# Fitting a minibinder to lysozyme

How does a small protein grip a surface where hydrophobic side chains lie among charges, amides and exposed backbone? Covering a greasy patch is generally favorable, but every polar group taken out of water needs a new partner at the proper distance and angle. Our target, lysozyme, poses this problem to a 79-residue minibinder.

Target sequence: MGILIMARKINSNGLKLIQEFEGLRLTAYADIGGIPTIGWGNTNSVTKTDVAKKKTITKVEAERLLKADVSTFEKTVDSLTKVPLNDNQFAALVSFSFNVGSAAFGKSTLLKLLNASDYKGAAAQFARWNKVNTKTVAGLTRRRAAERALFETVPAKNLLDEAPAKVCK

Starting binder: MLELTMIQEPVERDPDGRRYILVRVYNADGEFLKALRIPIEPGEDPDDAFVDHMMKHFSPRQFLQAVREGRIRIEFLPQ

Here is the predicted structure of the unmutated complex.
């Protein structure tokens, strides 16, 4: 029996949170290591030739690339969490995993507490992920606080997001 | 796996008294790639200034993951 299962997607709150903290570049550039980059940090759909020619994309195309990059982390969060998540909790965890990496999320105390149904303990763990090379960094502290806040926010009723019909969750 | 080494030199002041940091970037073979001059805003922590600058020259997640995975090594020379 082959049931088609649609992958769970982050809501607009999650996407906006990622966009706020990842920064947007609509013209292709090379990072310090020479890696071609465009949009919200996309490195797999842009080439050295694109950088040399100053390829420019629209914000709509940048969003498409971001959603494609995010899909891996949606699958990671969905597969590793063993307890119910509302849409804001899902989005916060996807944003977290997108930033720190799937392996780090998978080994985190945050995930262990969450899978033990300790949602408050999991929420408190975001703040611990605020360091670069052992140094606390204000920008990461702010990002983790925004992710925790999203995790703790009760989602708006579906009436605000209502569209005609569809869609699996 | 691409590796970079970044050496943050001590905080310095320009002739107008404004603080800045030089960061020298090397590839995995030890070859010098570039130097970055990072201004430090009044009251700003030099470590925050460094990371904020990196977030402009990498995507933030690419930089963070590269550091965590050992693909970028950062050395902070004492002041």
């Amino acid at each position: 029996m082959g049931i088609l299962i649609m992958a769970r997607k982050i809501n607009s709150n999650g996407l906006k949170l990622i966009q706020e903290f990842e920064g947007l570049r609509l013209t292709a550039y090379a990072d310090i290591g020479g890696i071609p980059t465009i949009g919200w940090g996309n490195t797999n759909s842009v080439t050295k030739t694109d950088v040399a020619k100053k390829k420019t994309i629209t914000k709509v195309e940048a969003e498409r690339l971001l959603k494609a990059d995010v899909s891996t982390f949606e699958k990671t969060v969905d597969s590793l969490t063993k307890v119910p998540l509302n849409d804001n909790q899902f989005a916060a965890l996807v944003s977290f995993s997108f930033n720190v990496g799937s392996a780090a999320f998978g080994k985190s105390t945050l995930l262990k507490l969450l899978n033990a149904s300790d949602y408050k303990g999991a929420a408190a763990q975001f703040a611990r992920w605020n360091k670069v090379n052992t140094k606390t960094v204000a920008g990461l502290t702010r990002r983790r606080a925004a992710e925790r806040a999203l995790f703790e926010t009760v989602p708006a009723k579906n009436l605000l997001d209502e569209a005609p019909a569809k869609v699996c969750k | 796996m691409l590796e970079l080494t970044m050496i943050q030199e001590p905080v310095e002041r320009d002739p107008d008294g404004r603080r800045y940091i030089l960061v020298r970037v090397y590839n995995a073979d030890g070859e010098f790639l570039k130097a970055l001059r990072i201004p430090i805003e009044p009251g700003e922590d030099p470590d925050d200034a460094f990371v904020d600058h990196m977030m402009k020259h990498f995507s933030p997640r690419q930089f963070l993951q590269a550091v965590r995975e050992g693909r970028i090594r950062i050395e902070f020379l004492p002041q």

All structures here, and all verdicts on whether binding rises, falls or holds, are computed rather than measured. Each variant makes one substitution in the parent, the best binder so far.

## 1. D52->E

Binder D52, in helix 1, has no lasting contact with the target. What does a longer acid do?

Result: Predicted affinity is about the same, and the parent stays. E52 reaches a salt bridge with target R142, but competition from water may cancel the benefit.

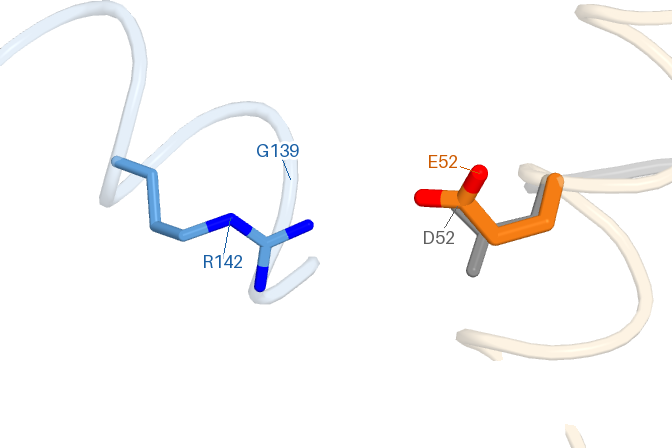
D52->E near target G139 and R142, with the old side chain gray, the new one orange and target residues blue. Throughout, dashed lines are the polar contacts of just the one model drawn; the text counts only contacts that most of the models share.

## 2. S59->N

Binder S59 lies against target G41 from the loop before helix 2. How does an amide compare with its hydroxyl?

Result: Computed binding goes down. The variant cannot be placed reliably on the target, so contacts offer no explanation; perhaps this turn needs a small residue.

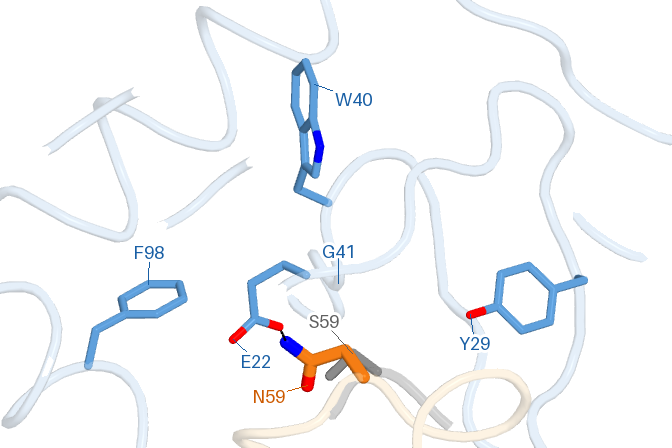
S59->N with target E22, Y29, W40, G41 and F98.

## 3. D48->E

In helix 1, binder D48 touches target A138 and hydrogen-bonds to its backbone. Does an extra methylene matter if the charge is kept?

Result: Predicted affinity falls sharply. No dependable bound arrangement emerges, but the backbone hydrogen bond plausibly requires aspartate's shorter reach.

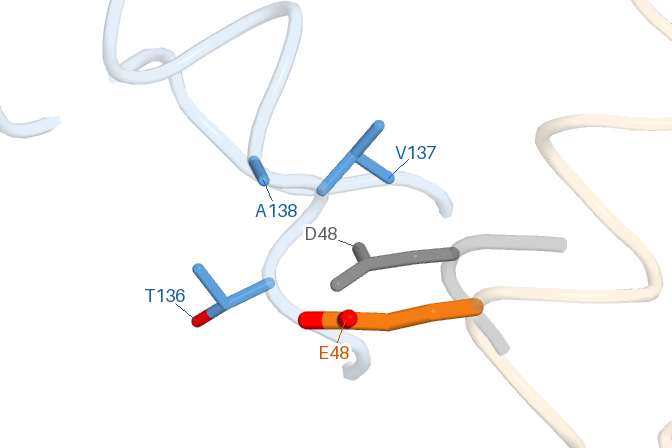
D48->E beside target T136, V137 and A138.

## 4. F76->Y

Binder F76, in strand 5, only grazes target N133. What happens when its ring gains a hydroxyl?

Result: Predicted affinity rises sharply, and this variant becomes the parent. Y76 hydrogen-bonds to target N133 and lies against K135, while binder I74 also settles against N133. Pairing that amide probably outweighs the contacts lost, including the salt bridge from binder D47 to target K135.

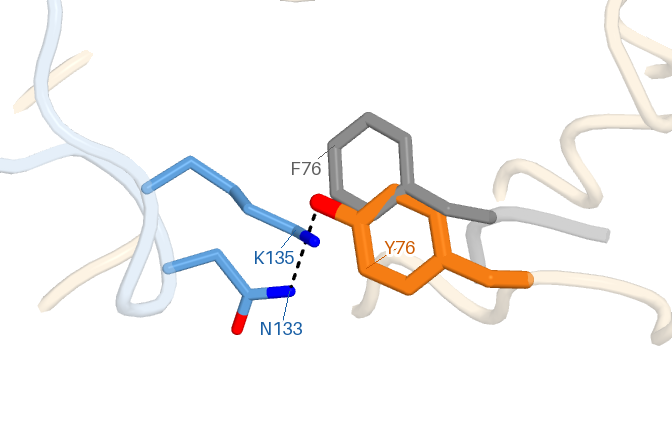
F76->Y beside target N133 and K135.

## 5. Q62->R

Binder Q62, in helix 2, hydrogen-bonds to the backbone of target G41 and touches T43. How does a long, positive side chain fare?

Result: The modelled interface deteriorates greatly. R62 forms a salt bridge with target D31 and meets I35, but leaves glutamine's partners, and binder Y76 loses its hydrogen bond to target N133. The new charge pair apparently cannot repay the wider disturbance.

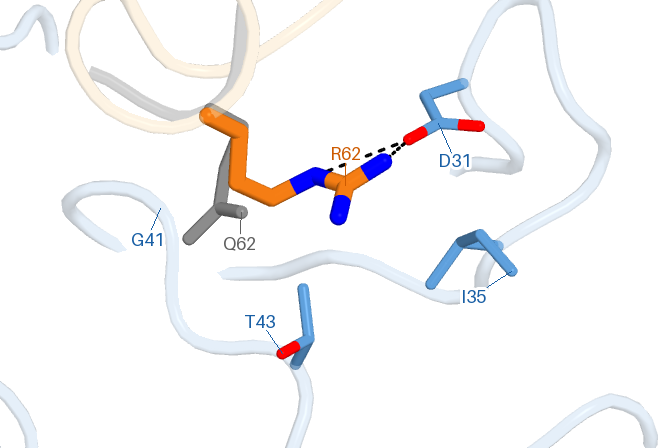
Q62->R among target D31, I35, G41 and T43.

## 6. L36->F

From strand 4, binder L36 just brushes target I32. What does an aromatic ring change?

Result: Computed binding holds roughly steady, so leucine stays. F36 makes fuller contact with target I32, which may already be well covered by other binder residues.

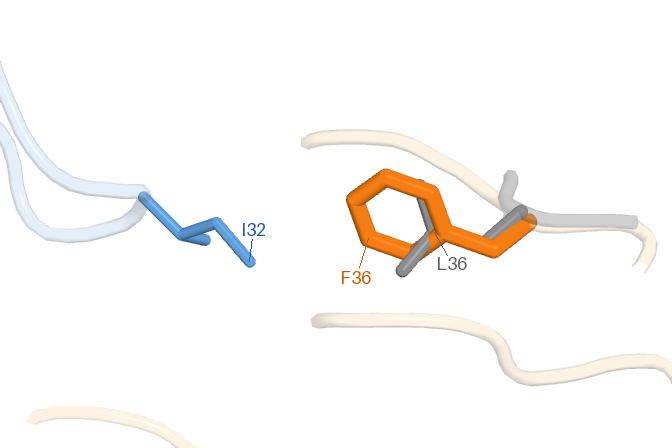
L36->F beside target I32.

## 7. D48->V

The parent's D48 still bonds to the backbone of target A138. How does a branched hydrocarbon suit that spot?

Result: This variant is predicted to bind far more weakly. V48 merely skims target T136, and binder I74 loses its backbone hydrogen bond to target N133. The likely cause is that valine's side chain cannot replace the bond to A138.

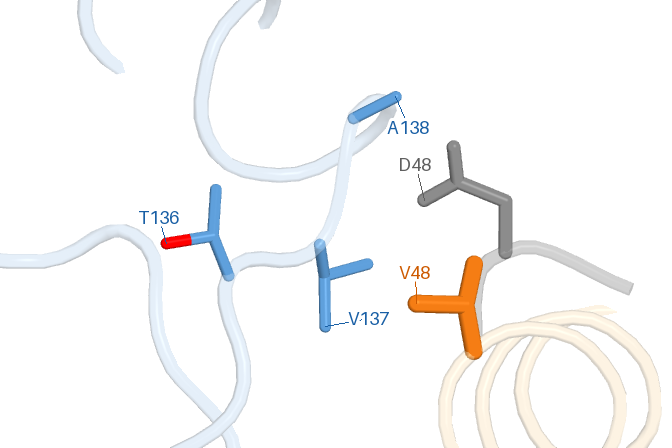
D48->V near target T136, V137 and A138.

## 8. L64->V

Binder L64, in helix 2, nestles against target N99, V100 and L140. What follows from shortening it?

Result: Predicted affinity hardly moves, and the parent is retained. V64 keeps target N99 and L140 but lets go of V100. Contacts gained elsewhere, including a backbone hydrogen bond between binder H57 and target I32, may compensate.

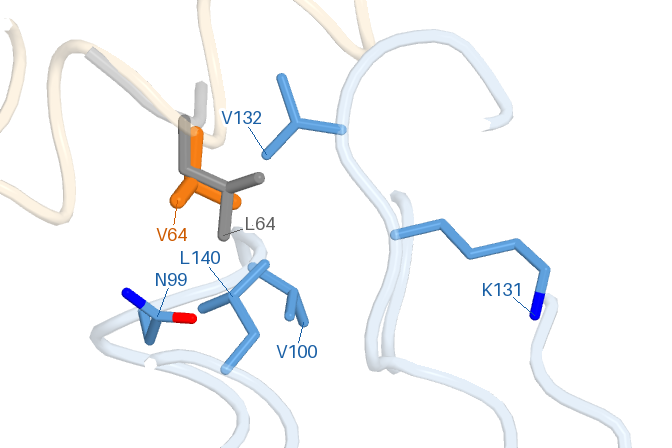
L64->V among target N99, V100, V132 and L140.

## 9. D48->L

Leucine resembles aspartate in shape but is nonpolar. What happens when it replaces binder D48 against target A138?

Result: Computed binding drops steeply. L48 touches target K135 and V137 instead, and the backbone hydrogen bond is gone. Together, glutamate, valine and leucine suggest that this position needs both aspartate's polarity and its length.

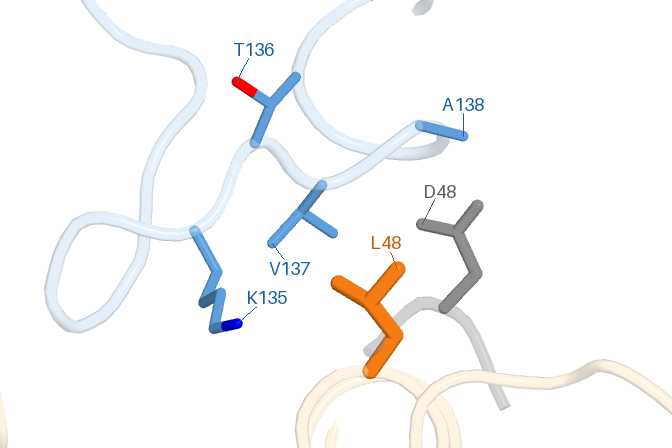
D48->L with target K135, T136, V137 and A138.

## 10. R61->K

Binder R61, in helix 2, contacts target E22 and F98, with a backbone hydrogen bond to E22. Does the kind of positive side chain matter?

Result: The modelled interface is about as good, and arginine stays. K61 keeps those contacts, suggesting that they do not require a guanidinium group.

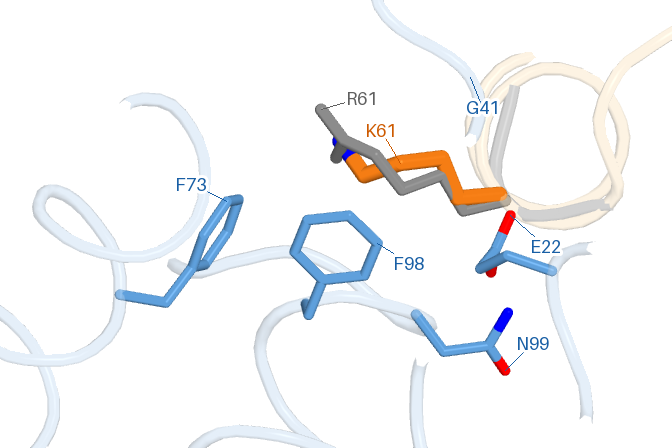
R61->K near target E22, F98 and N99.

## 11. F58->H

In the loop between the helices, binder F58 rests against target D31 and I32. How does a smaller, more polar ring do?

Result: The substitution is predicted to destabilize the complex greatly. H58 has the same neighbors, but binder H57 leaves target I32, and binder Q65 loses its bond to the target's N99 backbone. Phenylalanine's larger nonpolar face probably seats this loop better.

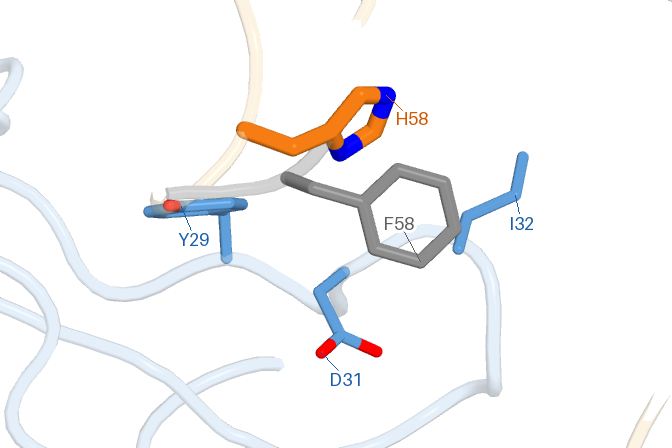
F58->H beside target Y29, D31 and I32.

## 12. L64->W

Return to binder L64, against target N99, V100 and L140. What does the largest side chain do here?

Result: Predicted affinity falls. W64 trades target V100 for V132, and binder Q65 loses its bond to the target's N99 backbone, although binder R61 gains a salt bridge with target D69. Since valine is tolerated, excess bulk may be shifting helix 2.

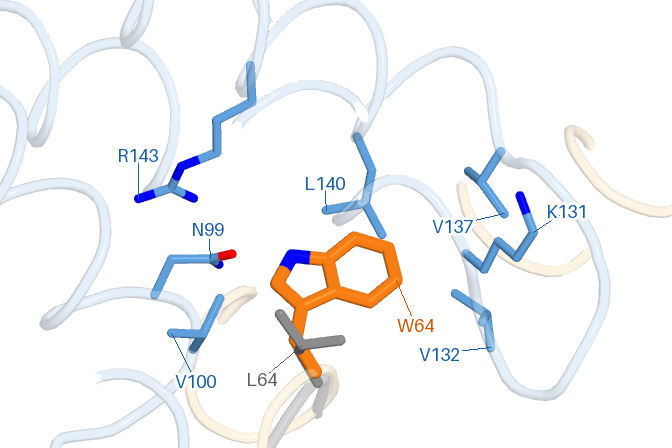
L64->W among target N99, V100, V132 and L140.

## 13. M55->K

Binder M55, in helix 1, has no consistent partner on the target. Does a positive charge here make a difference?

Result: Computed binding goes up, and this variant, which also carries Y76, becomes the parent. K55 makes only glancing contact with target R25, so the contacts do not explain the gain. Lysine may simply suit a water-exposed position better.

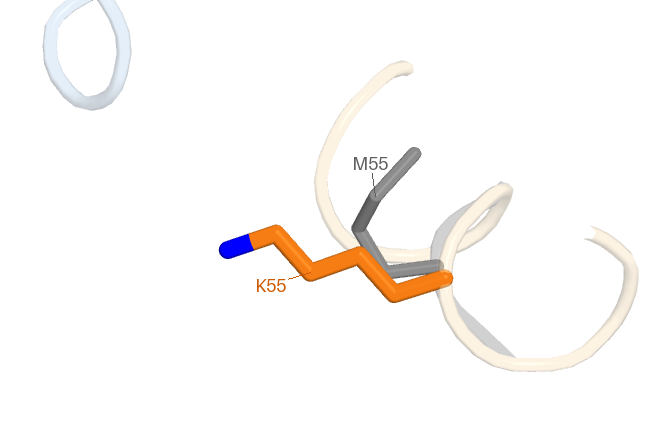
M55->K, with no target residue near enough to draw.

## 14. K34->A

Binder K34, in strand 4, leans on target I32. What if it is trimmed to a methyl group?

Result: The variant is predicted to bind more weakly. A34 has no persistent target contact, and binder L4 also leaves target I32, though binder L33 moves in. Lysine's hydrocarbon stem probably supplies useful nonpolar surface.

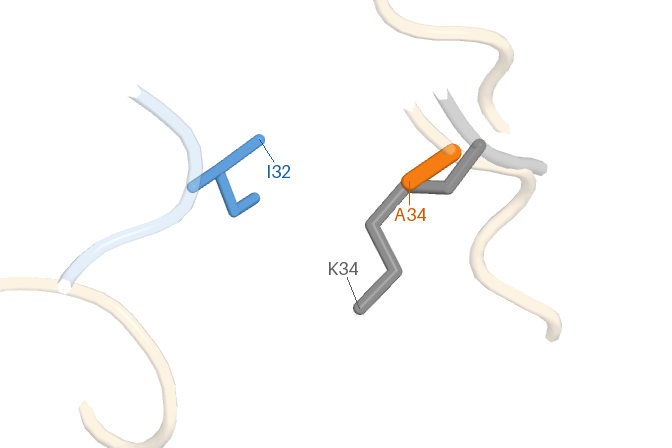
K34->A beside target I32.

## 15. L4->F

In strand 1, binder L4 touches target I32 and G33. How does a flat ring compare with its branched chain?

Result: The modelled interface deteriorates. F4 keeps both partners, but binder K34 loses target I32 and binder Q62 loses target T43. The ring may crowd this edge and shift the binder.

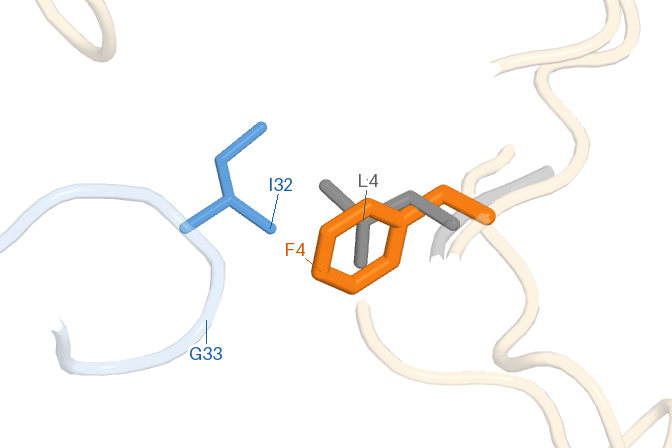
L4->F beside target I32 and G33.

## 16. V51->A

Binder V51, in helix 1, sits against target V132 and V137. What comes of removing its branches?

Result: Predicted affinity falls a long way. A51 scarcely reaches target V137 and loses V132, while hydrogen bonds from binder S59 and Q65 to the target disappear. Valine likely fills a hydrophobic gap and thereby steadies distant contacts.

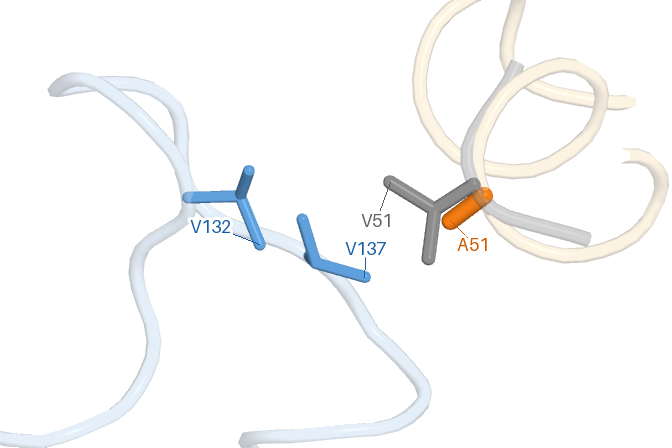
V51->A beside target V132 and V137.

## What this target wants

The best design carries F76->Y and M55->K, and is predicted to bind far more tightly than the starting binder.

Final binder: MLELTMIQEPVERDPDGRRYILVRVYNADGEFLKALRIPIEPGEDPDDAFVDHMKKHFSPRQFLQAVREGRIRIEYLPQ

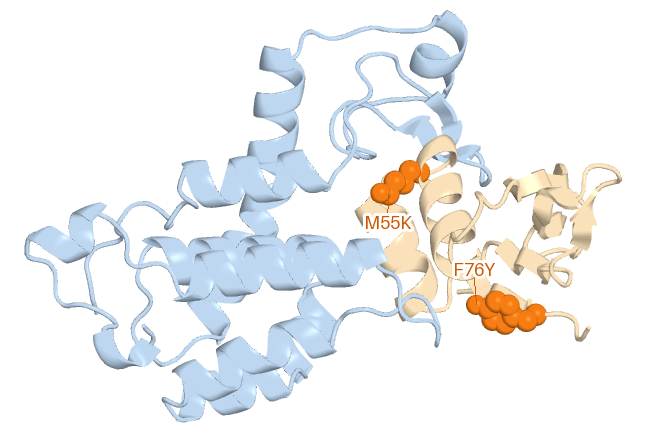
The final complex, with the target pale blue, the binder pale orange and the side chains from F76->Y and M55->K as orange spheres.

The predictions favor precisely placed polar groups on the binder: aspartate at 48 for the backbone of target A138, and tyrosine at 76 for target N133. Glutamine is preferred to arginine at 62, and serine to asparagine at 59. Binder Q65 bonds to the target backbone at F98 and N99, though no variant tests it directly. Lysine is favored over methionine at 55, for uncertain reasons.

They also favor nonpolar surfaces of matching size: binder V51 against target V132 and V137, a modest aliphatic residue at binder position 64 against target L140, and binder F58, L4 and the stem of K34 around target I32.

For predicted affinity, avoid lengthening binder D48 or making it nonpolar, trimming V51 or K34, making F58 polar, or enlarging L4 or L64. A new salt bridge is no guarantee either, since those formed from positions 52 and 62 bring no computed gain.